The starting design is a 94-residue minibinder that lays two helices against a 4Fe-4S binding protein from Alphaproteobacteria, on a surface made largely of loops. The binding outcomes described here, like the structures, come from computational prediction and not from measurement.

Target sequence: MSHTFVISNDCLVQAGITCMSCRDACPEEAISMQPRIGGPFLPVLHQSACTGCGACVAPCPADAIHAVKKEPADA

Starting binder sequence: PPSARELRDRRFARRHLRENREAFAYWSRVLNAPERPSDETIDLIRADVRRNRREFRAHLRINGISPSVAAAARRRMDRMSAAMLRRVEAARRR

The two are predicted to dock like this:
Amino acid sequence: MSHTFVISNDCLVQAGITCMSCRDACPEEAISMQPRIGGPFLPVLHQSACTGCGACVAPCPADAIHAVKKEPADA
Amino acid sequence: PPSARELRDRRFARRHLRENREAFAYWSRVLNAPERPSDETIDLIRADVRRNRREFRAHLRINGISPSVAAAARRRMDRMSAAMLRRVEAARRR
Repeated sequence: MSHTFVISNDCLVQAGITCMSCRDACPEEAISMQPRIGGPFLPVLHQSACTGCGACVAPCPADAIHAVKKEPADA
Repeated sequence: PPSARELRDRRFARRHLRENREAFAYWSRVLNAPERPSDETIDLIRADVRRNRREFRAHLRINGISPSVAAAARRRMDRMSAAMLRRVEAARRR
């Protein structure tokens, strides 16, 4: 696959709202939930494990997940 | 053999329990750090544990997890949460 995904700051978890919809949708387990102090778990997408299938996109209630090229010139 | 729905329910519950166990391990490392954490940090961890327990139970309900799978999952989450809250209170008291 020539593309992968990023989770933007529109993610509800960034606003303190618990959400795991993208993690639950990923068949490759490319998205993990990272604990923190003082807030809900943060979803973290591991691009090396991502196949680019896009299963995580539709379940996101904030539409925070976007396709990007696997050859990023920027972060 | 278990239905496709039952297998999904078990996987759902196991995944959420594993993530909470990992979070509790992280918070325990913070509570047990050589430098004592502030009272504010300890109080935030207490709130995190309580929120995770409440939301875990809500997620089982919202996702229609079968009563037997949900009951077993709630019992495990309650045991882990109670143990974690004891560690929080011990850290708070010194």

On the binder's first helix, Glu19 forms a salt bridge with target Arg23, while Ala23, Tyr26 and Trp27 cover the target loop running from Pro35 to Phe41. On the second helix, Leu44 and Ile45 lie against target Ile37, Asp48 hydrogen bonds to the backbone of target Gly38 and Gly39, and Glu55 reaches target Thr18. Each mutant is compared with the baseline, the best design found up to that point.

The first mutant combines Glu19 to Asp with Trp27 to Tyr, and its predicted effect on binding is favorable. The shorter Asp19 keeps the salt bridge to target Arg23 and the contact with Met33, and also meets Phe41. Tyr27 gives up the tryptophan's hydrogen bond to the backbone of target Arg36 and its contact with Phe41, resting on Ile37 instead. Either edit could be responsible, and both enter the baseline.

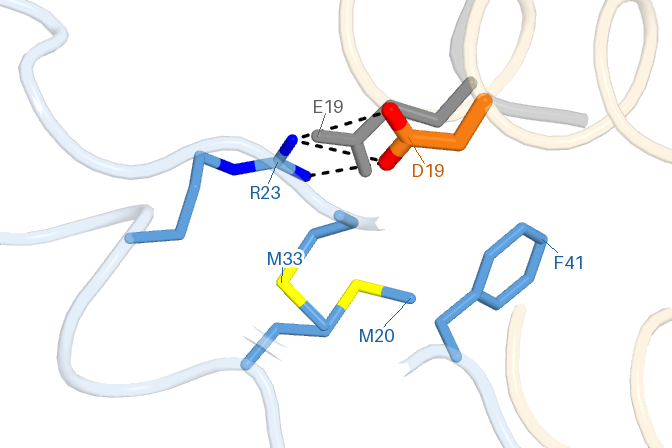
Binder Glu19 to Asp is shown beside target Met20, Arg23, Met33 and Phe41, with the old side chain gray, the new one orange and target residues blue. These views use one predicted model apiece and draw its polar contacts as dashes; the discussion ignores those that don't recur across predictions.

Judged against this baseline, Thr41 to Leu with Ile45 to Phe confers diminished predicted binding. Both positions originally touch target Ile37; Phe45 still does, but Leu41 only grazes it. Binder Tyr27 gains a hydrogen bond to the Arg36 backbone, yet it and Val30 lose Ile37, suggesting that the larger side chains disturb the fit around that residue. Neither edit is kept.

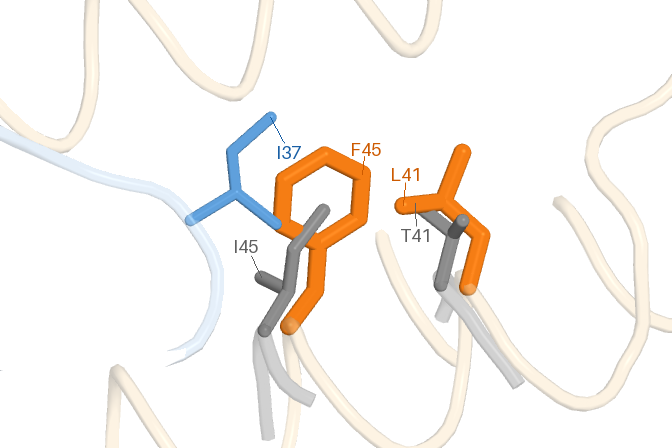
Binder Thr41 to Leu and Ile45 to Phe are shown with target Ile37.

With Leu44 to Tyr, the binder is expected to bind far less avidly. Leu44 sits against target Ile37 and Gly38, whereas the mutant cannot be placed reliably on the target. A long, hydroxyl-tipped ring is probably too much for a position so close to the loop backbone, and the leucine stays.

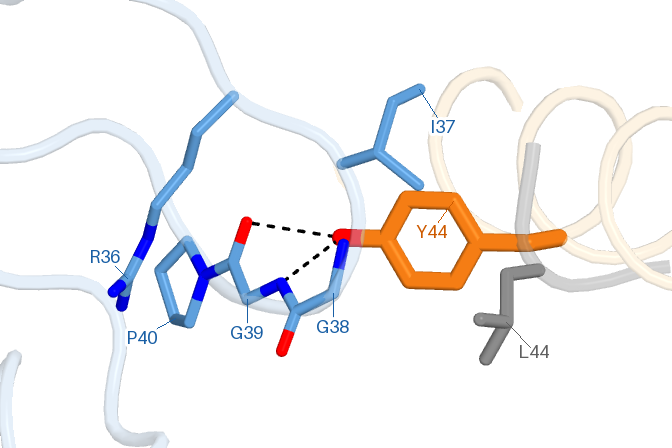
Binder Leu44 to Tyr is shown beside the target loop from Arg36 to Pro40.

After Asn20 to His and Glu55 to Arg, the modelled binder holds on about as tightly as the baseline. His20 touches target Phe41 as the asparagine does, and Arg55 lies on target Thr18 as the glutamate does, although binder Arg15 loses a salt bridge to target Asp24. Charge at position 55 seems to matter little in this pose, unless the edits offset each other. The baseline is unchanged.

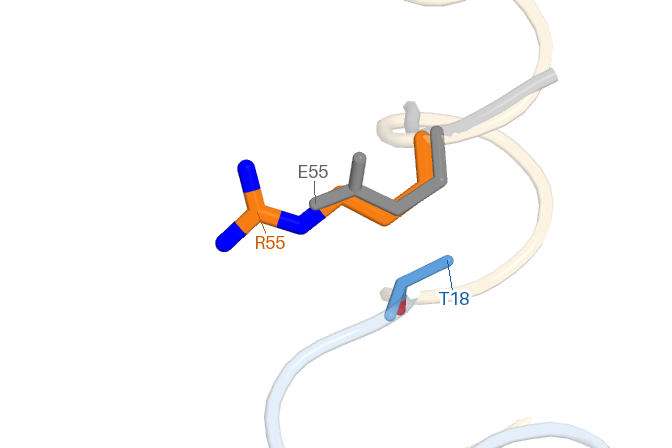
Binder Glu55 to Arg is shown with target Thr18.

For Tyr27 to Met together with Arg51 to Trp, predicted binding falls sharply. In the baseline, Tyr27 covers target Ile37, and Arg51 lies along Gly39 and Pro40 while hydrogen bonding to the Gly39 backbone. The mutant has no dependable bound structure and is discarded. A rigid indole may be a poor substitute for a flexible donor reaching toward backbone, but the loss of the Tyr27 ring could matter as much.

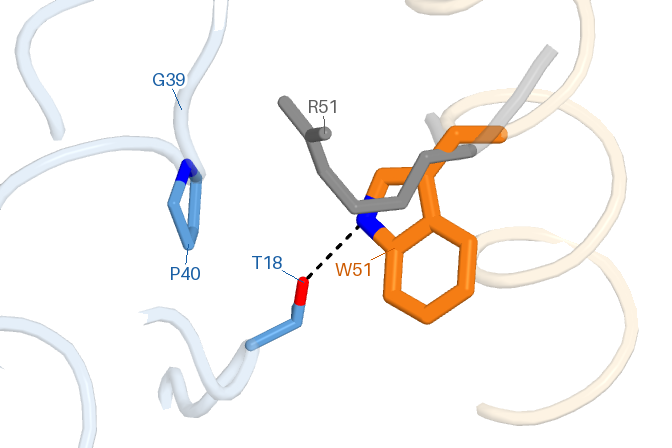
Binder Arg51 to Trp is shown with target Thr18, Gly39 and Pro40.

When Leu31 to Ala is introduced, the computed complex is essentially no different in strength. Neither side chain makes lasting contact with the target, and the accompanying loss of contact between binder Arg51 and target Pro40 has no evident cost. The baseline retains leucine.

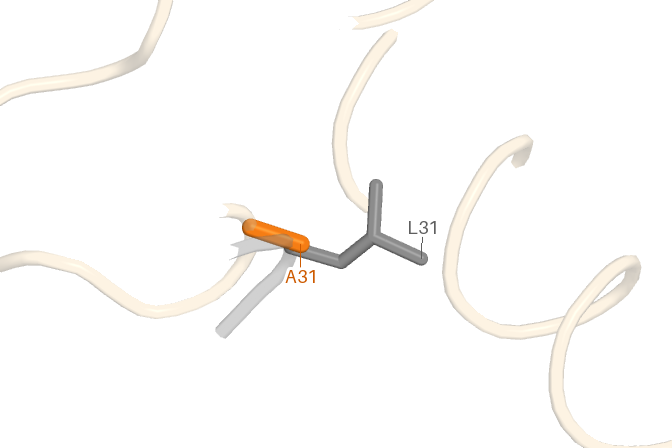
Binder Leu31 to Ala is shown, with no target residue near enough to draw.

The edit Asp19 to Trp has a favorable effect on predicted binding. The salt bridge to target Arg23 and the contacts with Met33 and Phe41 give way to an indole that spreads over Cys19, Met20 and Ser21 and hydrogen bonds to Asp24. The pose shifts as well: binder Glu22 now pairs with target Arg23, binder Arg18 pairs with Asp24, and Tyr26 reaches Phe41. Binder Arg15 leaves both Asp24 and its like-charged neighbor, target Arg23. The gain plausibly reflects both this rearrangement and tryptophan's ability to bury a broad surface while donating a hydrogen bond. This mutant becomes the baseline.

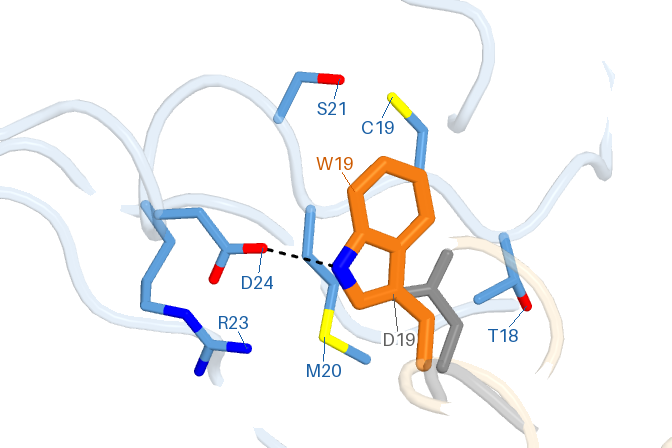
Binder Asp19 to Trp is shown with target Thr18 through Ser21, Arg23 and Asp24, the old binder laid onto the new pose.

Relative to that design, Ser28 to Glu with Glu55 to Leu confers improved predicted binding. Position 28 has no persistent target contact before or after. Glu55, which in the shifted pose touches target Ile17, becomes a leucine touching both Gly16 and Ile17, while binder Asn52 loses a hydrogen bond to target Thr18. A nonpolar side chain should suit this patch better than a carboxylate, although the edits are not tested apart. Both are carried forward.

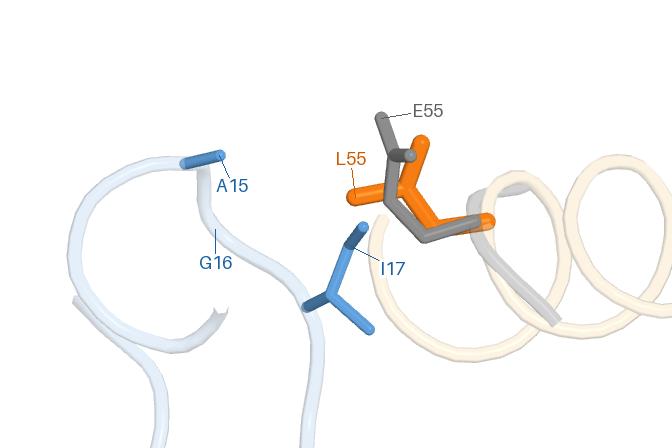
Binder Glu55 to Leu is shown with target Ala15, Gly16 and Ile17.

With Trp19 to Leu and Arg51 to Tyr, the binder is predicted to bind much less avidly. Leucine cannot match the indole's coverage or its hydrogen bond to target Asp24, and tyrosine displaces an arginine that now bonds to the backbone of target Gly16. No trustworthy complex emerges to show which loss matters more, and both edits are dropped.

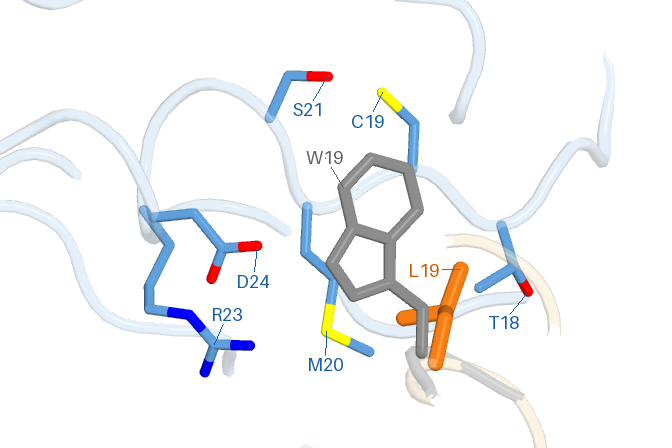
Binder Trp19 to Leu is shown with target Thr18 through Ser21, Arg23 and Asp24, the mutant laid onto the earlier pose.

After Phe12 to Lys, the binder is expected to hold the target more tightly than the baseline does. Neither residue touches the target steadily, so direct contacts do not explain the result. Elsewhere, binder Arg51 settles against target Gly16, Asn52 recovers its hydrogen bond to Thr18, and His59 gains one to the Thr18 backbone. The effect appears indirect, and Lys12 joins the baseline.

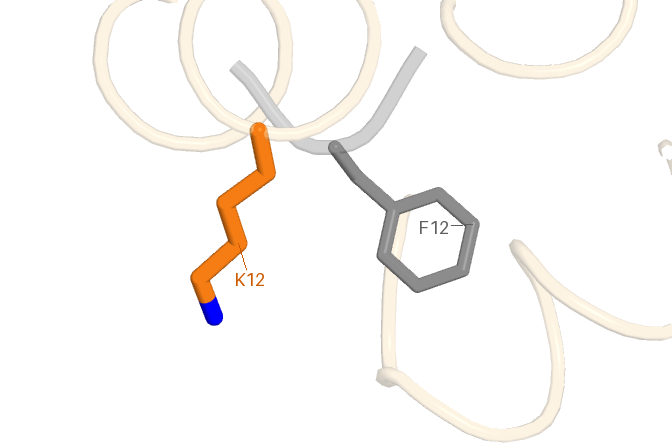
Binder Phe12 to Lys is shown, with no target residue close enough to appear.

For Asn20 to Tyr, predicted binding goes down steeply. The asparagine only brushes target Thr18, whereas the tyrosine rests on it, as Trp19 now does too. However, binder Glu22 loses target Met20, Arg51 loses its close fit against Gly16, and Asn52 loses its bond to Thr18. Histidine was tolerated here in a paired edit before the shift, but in this pose the larger ring seems to crowd out other interactions. Asn20 is retained.

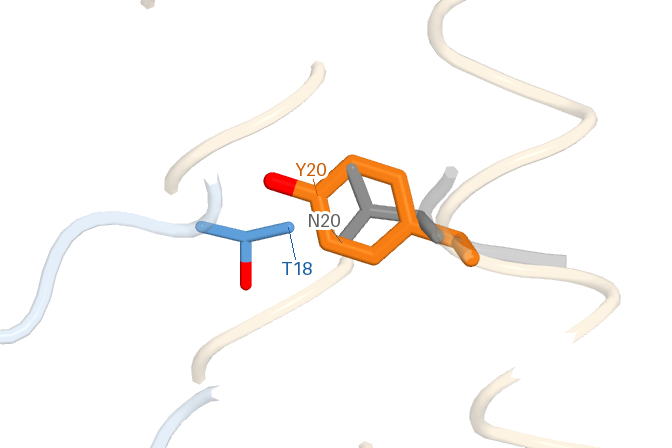
Binder Asn20 to Tyr is shown with target Thr18.

When Tyr26 to Phe is introduced, the modelled complex is much weaker. Both rings contact target Pro35, Arg36, Ile37 and Phe41, and binder Arg18 even regains a salt bridge to target Asp24. The contacts therefore leave the loss unexplained, though the result implicates the missing hydroxyl. The baseline keeps tyrosine.

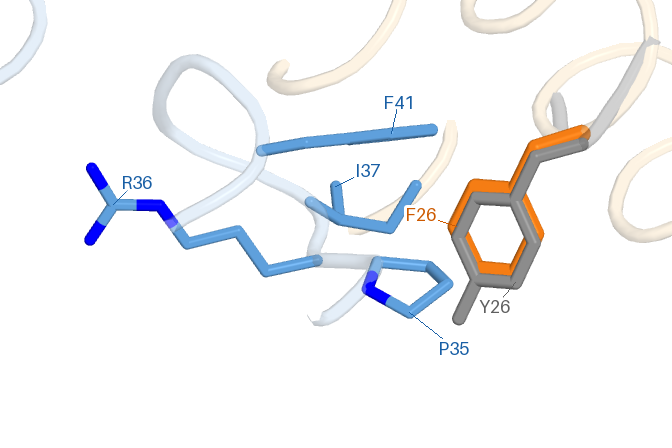
Binder Tyr26 to Phe is shown with target Pro35, Arg36, Ile37 and Phe41.

The predicted effect of Trp19 to Glu is strongly unfavorable. The indole's contacts from target Cys19 to Ser21 and its bond to Asp24 are replaced by no reliable binding arrangement. Glutamate is the starting residue, but its original partner, target Arg23, now pairs with binder Glu22, and in the shifted pose it would probably face the like charge of Asp24. Trp19 remains.

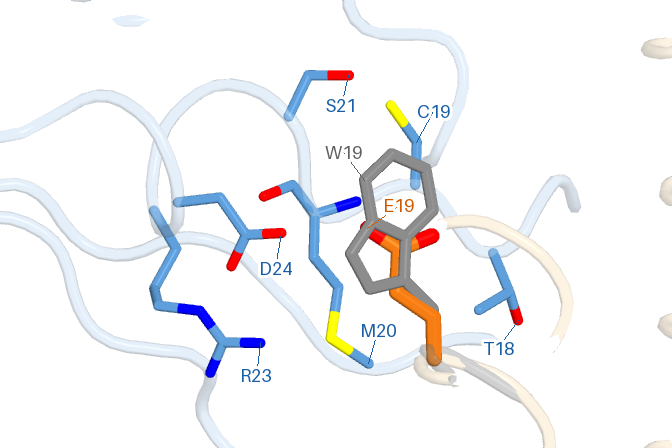
Binder Trp19 to Glu is shown with target Thr18 through Ser21, Arg23 and Asp24, the mutant superposed on the earlier pose.

Against the same baseline, Glu22 to Leu with Asn52 to Glu greatly diminishes predicted binding. Leucine cannot form the salt bridge from Glu22 to target Arg23, and glutamate puts a longer, charged group where Asn52 hydrogen bonds to target Thr18. The mutant's position on the target is uncertain, and the loss cannot be assigned to one edit. Neither is adopted.

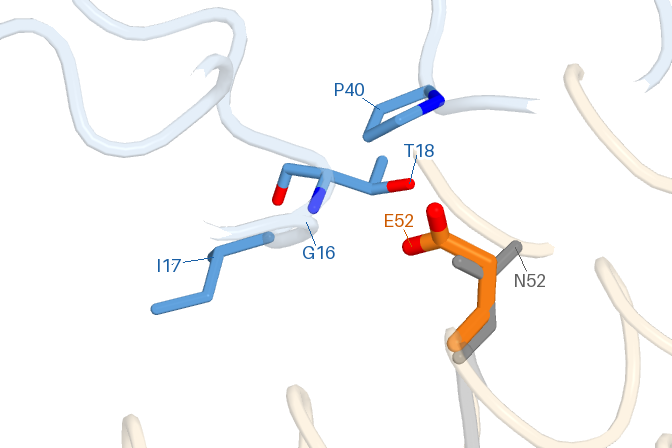
Binder Asn52 to Glu is shown with target Gly16, Ile17, Thr18 and Pro40, the mutant laid onto the earlier pose.

With Glu22 to Asp, the binder is likewise expected to bind far less avidly. The salt bridge to target Arg23 survives, but the contact with Met20 disappears. Charge alone thus seems insufficient, with glutamate's extra methylene probably supplying useful reach and nonpolar surface. Glu22 is kept.

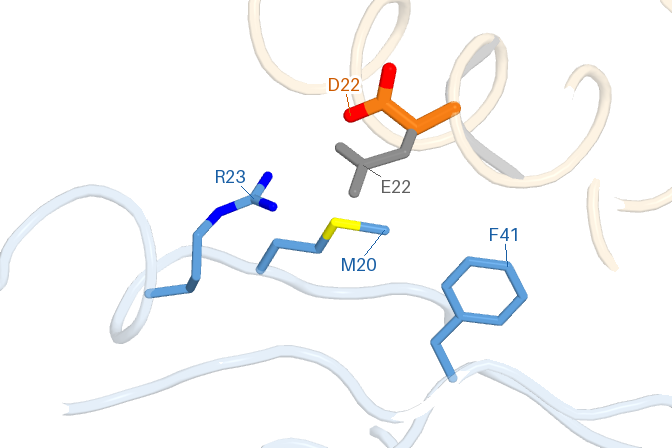
Binder Glu22 to Asp is shown with target Met20, Arg23 and Phe41.

After Tyr26 to Leu, the predicted hold on the target is far looser. The tyrosine spans target Pro35, Arg36, Ile37 and Phe41, while the leucine mutant finds no convincing placement. Taken with the phenylalanine result, this suggests that neither hydrophobicity nor a bare ring is enough here, and the edit is rejected.

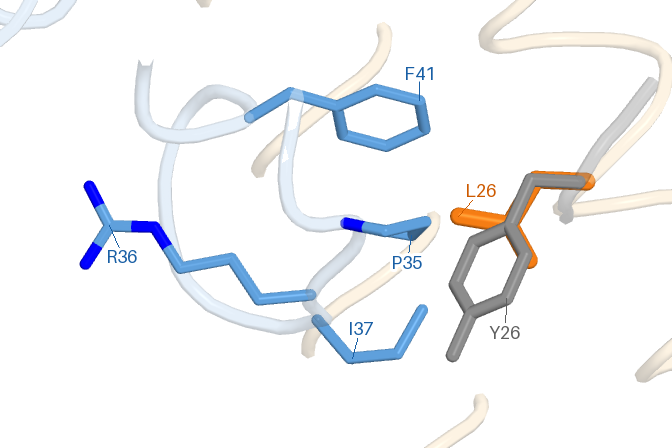
Binder Tyr26 to Leu is shown with target Pro35, Arg36, Ile37 and Phe41, the mutant superposed on the earlier pose.

The best design overall is the baseline established by Phe12 to Lys, which also carries Glu19 to Trp (by way of Asp), Trp27 to Tyr, Ser28 to Glu and Glu55 to Leu. Its interface is modelled with confidence, and its predicted binding is far better than that of the start.

Final binder sequence: PPSARELRDRRKARRHLRWNREAFAYYERVLNAPERPSDETIDLIRADVRRNRRLFRAHLRINGISPSVAAAARRRMDRMSAAMLRRVEAARRR

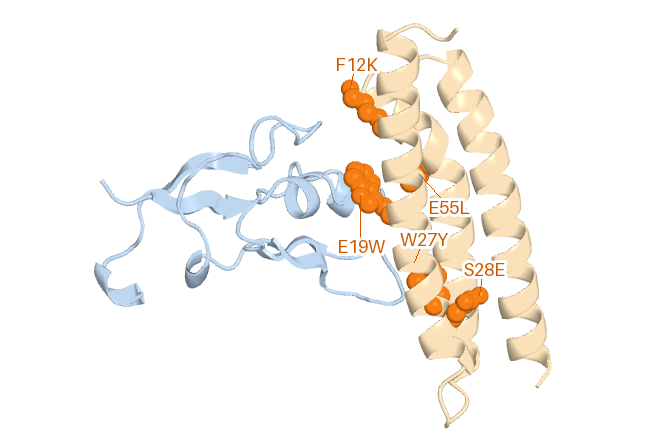
The whole final complex is shown with the target pale blue, the binder pale orange and the side chains that differ from the start as orange spheres.

On the binder's first helix, the predictions favor tryptophan at position 19, covering target Cys19 to Ser21 and bonding to Asp24; glutamate at 22, reaching both Met20 and Arg23; and tyrosine at 26, across Pro35 to Ile37 and Phe41. They favor enclosing target Ile37 with binder Tyr27, Leu44 and Ile45. The preferred second helix also offers polar side chains to the target's loops, with Asp48 and Arg51 bonding to glycine backbones and Asn52 and His59 to Thr18, while nonpolar Leu55 meets Ile17. Support for these residues comes from contacts or paired edits, so it is less direct. Away from the interface, lysine is preferred to phenylalanine at 12. The predictions argue against tyrosine at 20 or 44, against shortening Glu22 or replacing Trp19 or Tyr26, and, more tentatively, against added bulk at 41 and 45 or aromatic rings at 51.